Designing a nanobody against a Cloacimonadota RNA-binding protein

The target is an RNA-binding protein from Candidatus Cloacimonadota, or possibly one domain of it.

Target sequence: MKRVGKILEKVIKDLGIYKRFNEQKSLLYWNESVGDRISGKTKPLYAKNGKLIVEVENNVWMNELSFLKPEIIKKINQKIGSNAIDDILFFLKRG

The binder is a nanobody of 113 residues, starting from this sequence: QVQLVESGGGLVQPGRSLRLSCAASGYTISDDAMAWYRQAPGKQRELVASIRSDGRTYYADSVKGRFTISRDNGKNTVYLQMNSLKPEDTAVYYCNVVLGDYWGQGTQVTVSS

The site is mostly helical and spans two stretches of the target, Ser33 to Ile38 and Asn63 to Lys75, where hydrophobic and charged side chains mix. Both chains are numbered sequentially, with no antibody numbering scheme. Nothing here is measured: all structures and outcomes are computed. Each mutant is compared with the parent, the best design up to that point.

1. What does L99A/G100L do in the nanobody's CDR3 loop? By the model, this mutant is far less likely to bind, and it is dropped. The parent's Leu99 packs against target Val34, Glu71, Ile72 and Lys75, while Gly100 only grazes Lys75. The mutant has no reliable pose. Alanine probably leaves that patch uncovered, though replacing the flexible glycine could also hurt.

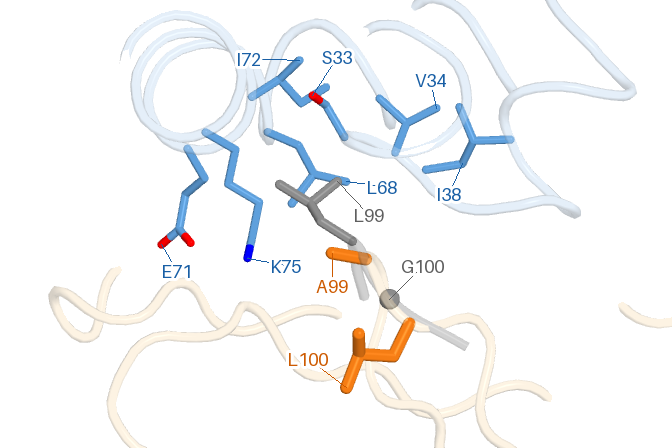
L99A/G100L near target Val34, Glu71, Ile72 and Lys75, with old side chains in gray, new ones in orange and target residues in blue. Each close-up shows one of several predicted models, with close polar atoms joined by dashes; only those that persist from model to model count as bonds in the text.

2. How does V98I, also in CDR3, fare? It is about as likely to bind as the parent, by the model, so valine stays. Both side chains rest on target Leu68, and the extra carbon finds no new partner.

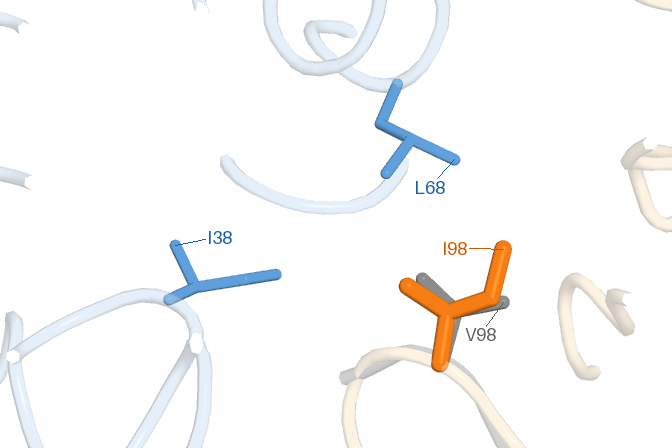
V98I beside target Ile38 and Leu68.

3. What follows from S50D in CDR2? The model finds binding much less likely, and serine is kept. Ser50 lightly brushes target Phe67, whereas the mutant cannot be placed with confidence. A carboxylate may be costly to bury beside that hydrophobic ring.

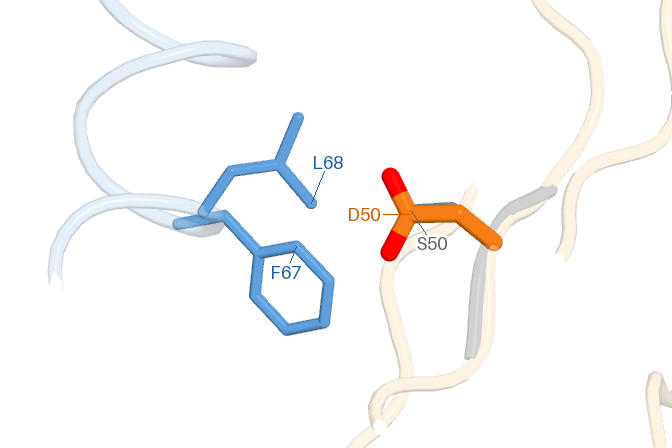
S50D laid onto the parent's pose, with target Phe67 and Leu68.

4. What about D31S/R56K, in CDR1 and CDR2? This mutant is more likely to bind, by the model, and becomes the parent. Asp31 hardly reaches target Glu71 and Lys74, but Ser31 makes a backbone hydrogen bond to Lys74, and the binder's Ala33 gains one to Glu71. Lys56, like the arginine before it, only skims target Phe67. Removing an acid near Glu71 may help, although the two substitutions are not tested apart.

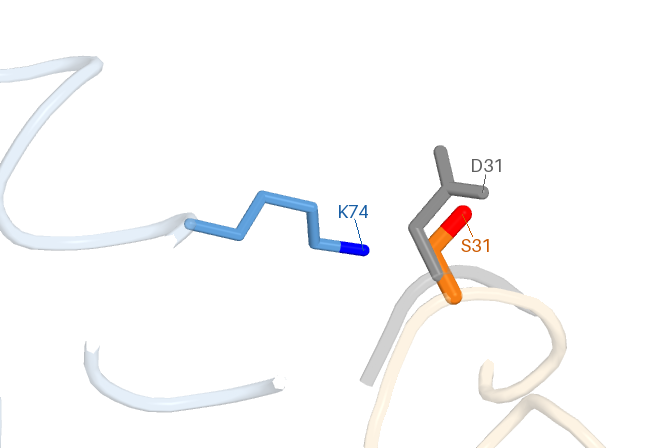
D31S beside target Lys74.

5. Does the shape of the side chain matter in L99I? The model says so: the mutant is less likely to bind, and leucine remains. Ile99 still packs on target Glu71, Ile72 and Lys75 but misses Val34, and the binder's Ala33 loses its hydrogen bond to Glu71. Isoleucine is the same size as leucine, so its branch nearer the backbone probably spoils the fit.

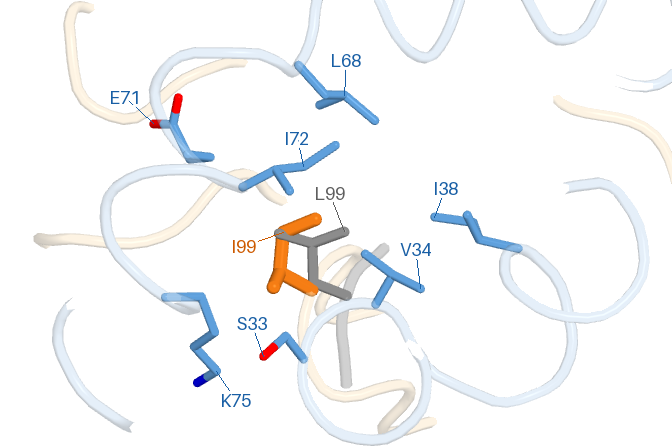
L99I among target Val34, Glu71, Ile72 and Lys75.

6. What happens with S31W/L99V, in CDR1 and CDR3? Binding becomes far less likely in the model, and neither is kept. Ser31's hydrogen bond to target Lys74 and Leu99's packing give way to an uncertain pose. Valine is branched like isoleucine and shorter still, which may be the trouble, but the bulky tryptophan could contribute.

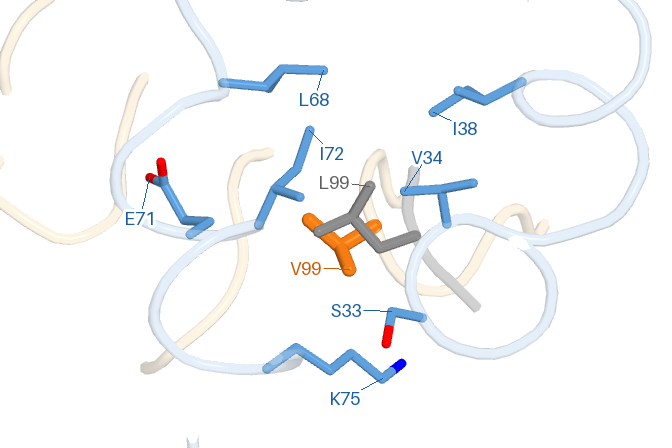
L99V among target Val34, Glu71, Ile72 and Lys75.

7. How does the design respond to R52N in CDR2? It is much less likely to bind, by the model, so arginine stays. Arg52 hydrogen-bonds to the backbone of target Phe67 and lies against Phe67, Pro70 and Glu71. With asparagine, no dependable pose emerges. It probably lacks the reach to do both jobs, and it removes a positive charge near Glu71.

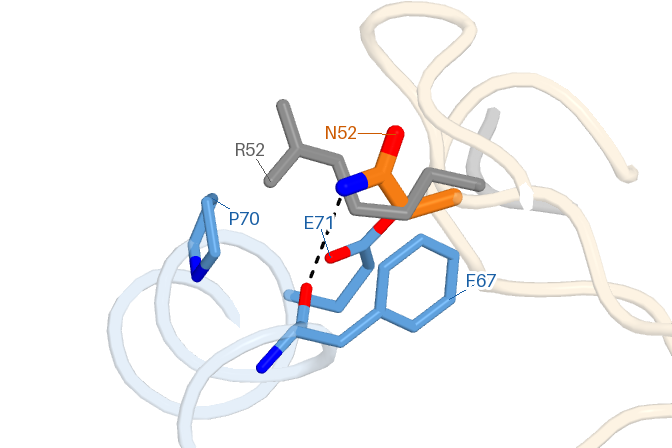
R52N beside target Phe67, Pro70 and Glu71.

8. What is the effect of A33V/S50T, in CDR1 and CDR2? The model rates this mutant less likely to bind, and the parent stands. Val33 adds packing on target Leu68, Thr50 packs on Phe67, and the binder's Tyr37 gains a hydrogen bond to target Arg37. However, position 33 loses its backbone bond to target Glu71, the binder's Arg52 leaves Pro70, and its Asp54 nears the like-charged Glu71. The two branched side chains may nudge CDR2 out of place.

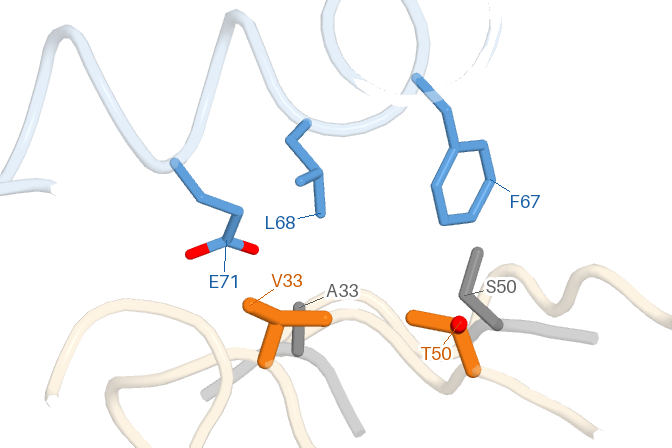
A33V/S50T beside target Phe67, Leu68 and Glu71.

9. Where does I51Y/R52T, in CDR2, lead? To a mutant far less likely to bind, by the model, which is set aside. Ile51 has no lasting target contact, but Arg52 holds target Phe67, Pro70 and Glu71, and the mutant's pose is unresolved. Another short residue at 52 is the likely cause, though tyrosine might also disturb the loop.

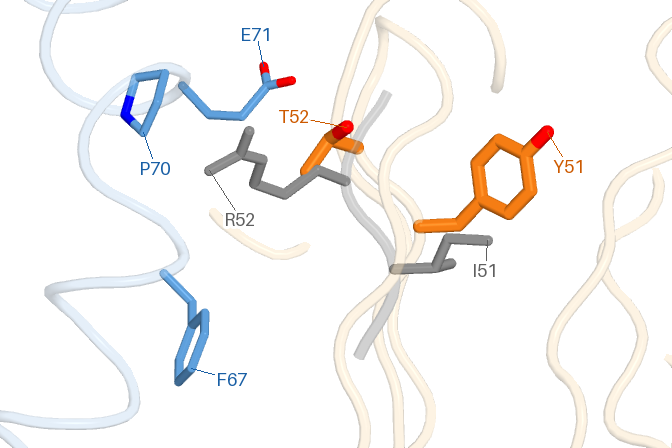
I51Y/R52T near target Phe67, Pro70 and Glu71.

10. What does A33P/Y58K bring to CDR1 and CDR2? The model makes this mutant more likely to bind, and it is the new parent. Pro33 gives up alanine's backbone bond to target Glu71 but packs on both Leu68 and Glu71. Tyr58 rests on target Asn63 and Phe67; Lys58 keeps the Phe67 contact and hydrogen-bonds to the Asn63 backbone. The binder's Tyr37 bonds to target Arg37 and its Asp54 approaches Glu71, but mutant 8 shows both changes too. Lysine's bond or proline's rigidity may therefore make the difference.

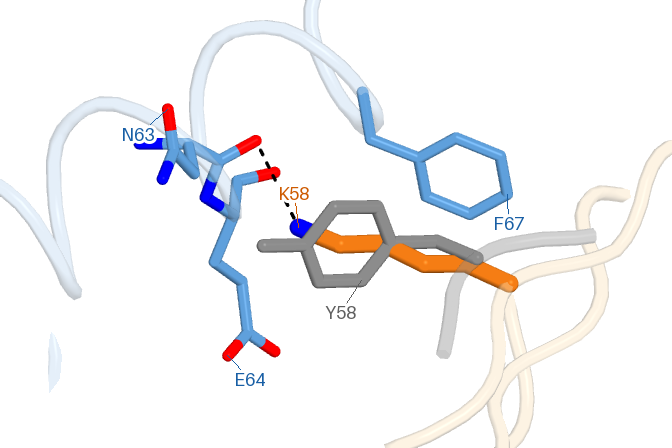
Y58K beside target Asn63, Glu64 and Phe67.

11. And D32F/K58M, in the same two loops? This mutant is less likely to bind, by the model, and is not kept. Asp32 forms a salt bridge with target Lys75, while Phe32 finds no steady partner. Met58 packs on target Glu64 and Phe67 but lacks lysine's bond to Asn63. The binder's Ser50 now packs on Phe67, and Leu99 trades packing on Lys75 for a backbone bond. The lost polar links plausibly outweigh these gains.

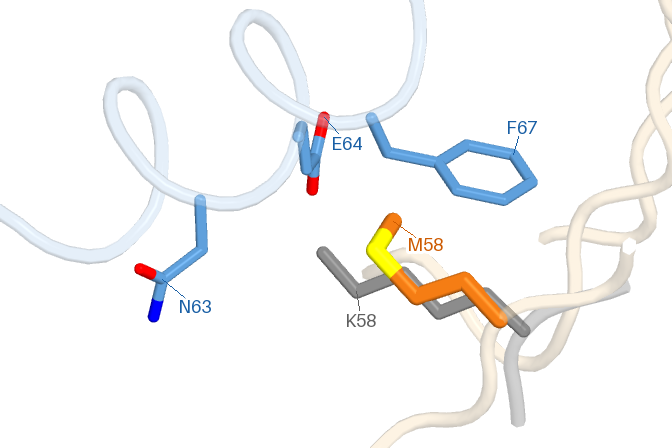
K58M beside target Asn63, Glu64 and Phe67.

12. What comes of P33L in CDR1? The model judges binding far less likely, so proline stays. Pro33 fits against target Leu68 and Glu71, whereas the leucine mutant has no trustworthy pose. Alanine and proline both serve here, suggesting that leucine is too large.

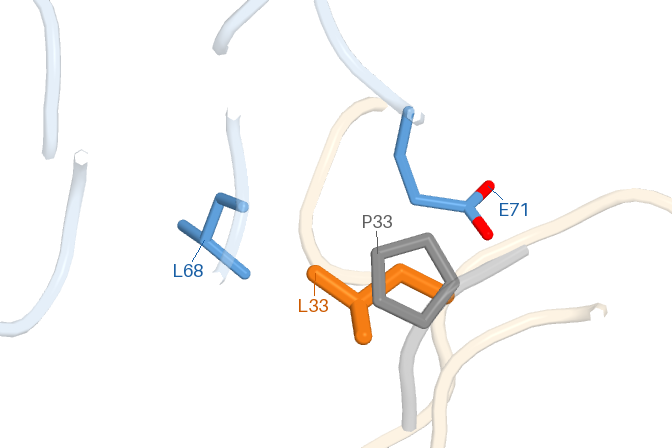
P33L beside target Leu68 and Glu71.

13. How does R52T/N96Y, in CDR2 and CDR3, compare? It is much less likely to bind, by the model, and is discarded. Tyr96 packs on target Arg37 and hydrogen-bonds to it, where asparagine makes only glancing contact. Yet Thr52 keeps only the packing on target Phe67, the binder's Lys58 loses its bond to Asn63, and its Trp103 leaves Arg37. Losing Arg52 probably costs the most, though tyrosine may also displace Trp103.

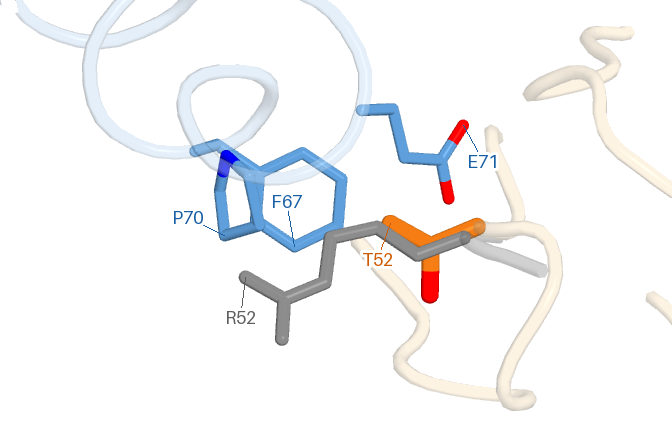
R52T beside target Phe67, Pro70 and Glu71.

14. What changes with D32E/T57D, in CDR1 and CDR2? In the model, the likelihood of binding is much the same, and the parent is retained. Glu32 preserves the salt bridge to target Lys75, and position 57 scarcely meets Phe67 either way. Either acid seems to serve at 32.

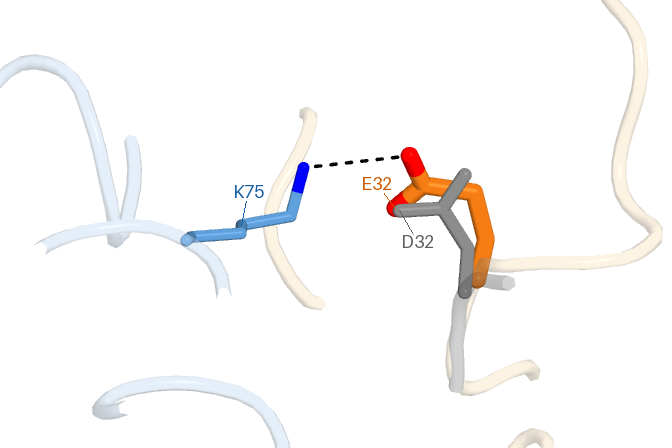
D32E beside target Lys75.

15. What does G100K do in CDR3? It makes the design more likely to bind, by the model, and is carried forward. Neither glycine nor lysine contacts the target steadily, so the effect appears indirect. The binder's Leu99 gains a backbone-to-backbone hydrogen bond with target Gly35, and its Asp101 moves away from the like-charged target Asp36 and packs on Arg37. Lysine may favor a better-fitting loop shape.

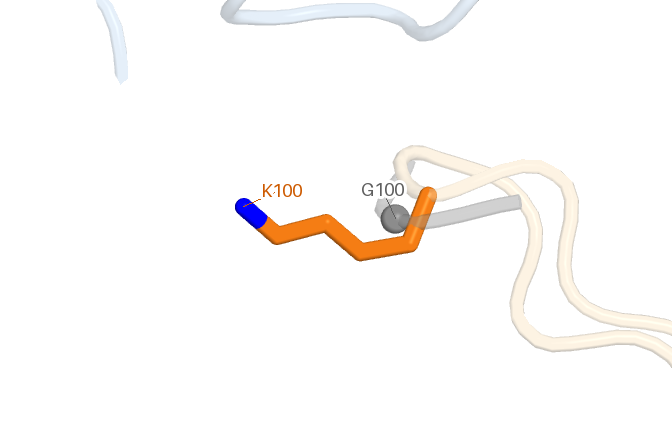
G100K, with no target residue close enough to be drawn.

16. How does S31T/D101L, in CDR1 and CDR3, turn out? The model finds it far less likely to bind, and both are dropped. In this parent, Ser31 only grazes target Glu71 and Lys75, as does threonine. Asp101 packs on target Arg37, while Leu101 lies against Asp36 instead. A hydrophobic residue probably suits this charged patch poorly, although its effect is not isolated.

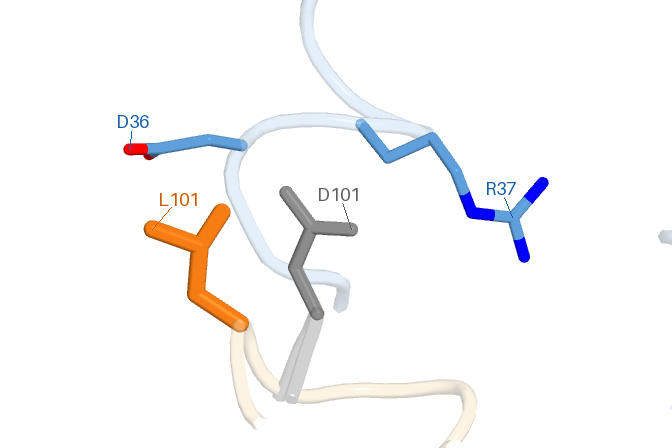
D101L beside target Asp36 and Arg37.

17. What results from R52Q/L99F, in CDR2 and CDR3? Binding is much less likely, by the model, and the parent holds. Phe99 retains leucine's contacts and adds target Ile38 and Leu68. Gln52 preserves the bond to the backbone of target Phe67 but loses Pro70 and Glu71. That bond alone may be insufficient without arginine's length and charge, or the new ring may crowd its patch.

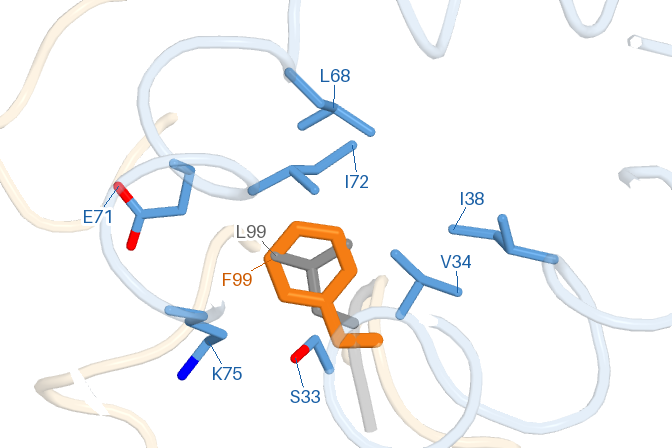
L99F among target Val34, Ile38, Leu68, Glu71, Ile72 and Lys75.

18. What of S53D/D101W, in CDR2 and CDR3? By the model, this mutant is far less likely to bind, and it is not adopted. Asp53 gains a salt bridge to target Lys74, but replaces serine's side-chain hydrogen bond to Glu71 with a like-charge encounter. Trp101 packs on target Arg37 and Trp61, while the binder's Trp103 loses Arg37 and its Leu99 loses Glu71. Repulsion, bulk or both may be responsible.

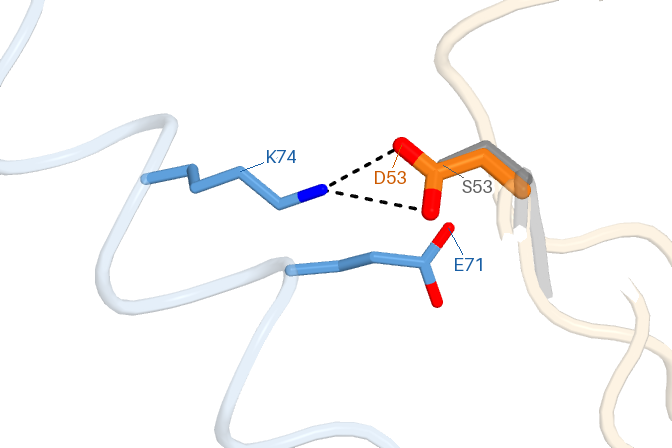
S53D beside target Glu71 and Lys74.

The best design overall is mutant 15, which carries D31S/A33P/R56K/Y58K/G100K. The model finds it far more likely to bind than the starting nanobody, with moderate confidence in the interface.

Final sequence: QVQLVESGGGLVQPGRSLRLSCAASGYTISSDPMAWYRQAPGKQRELVASIRSDGKTKYADSVKGRFTISRDNGKNTVYLQMNSLKPEDTAVYYCNVVLKDYWGQGTQVTVSS

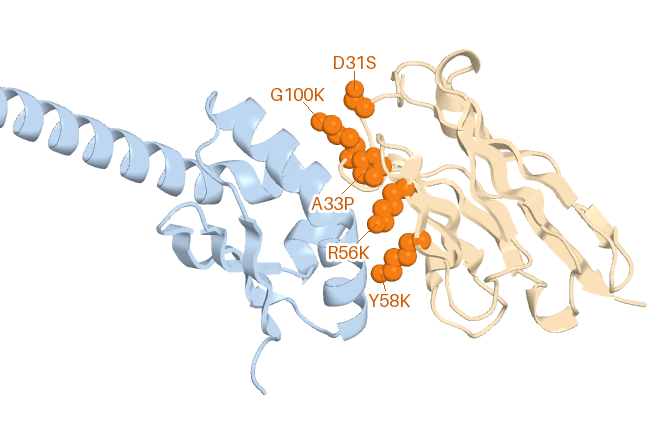
The final complex, with the target in pale blue, the binder in pale orange and side chains that differ from the start as orange spheres.

For this target, the predictions favor two anchors on the binder: long, positive Arg52 across target Phe67, Pro70 and Glu71, and hydrophobic Leu99 against target Val34, Glu71, Ile72 and Lys75. They also favor compact proline at binder position 33 and valine or isoleucine at 98, both on target Leu68. Lys100 appears to help by shaping CDR3.

The preferred polar partners are an acid at binder position 32 for target Lys75, Ser53 for Glu71, Lys58 for the Asn63 backbone and Asp101 beside Arg37, though these preferences rest on paired substitutions. The framework's Tyr37, Leu47 and Trp103 contact target Arg37 and Glu64, but are never varied.

The predictions argue against shortening the binder's Arg52, branching position 99 near the backbone, and placing leucine at 33 or aspartate at 50. Less certainly, they disfavor an acid at 53 and a large hydrophobic residue at 101. Extra packing is not enough when established contacts are lost in exchange.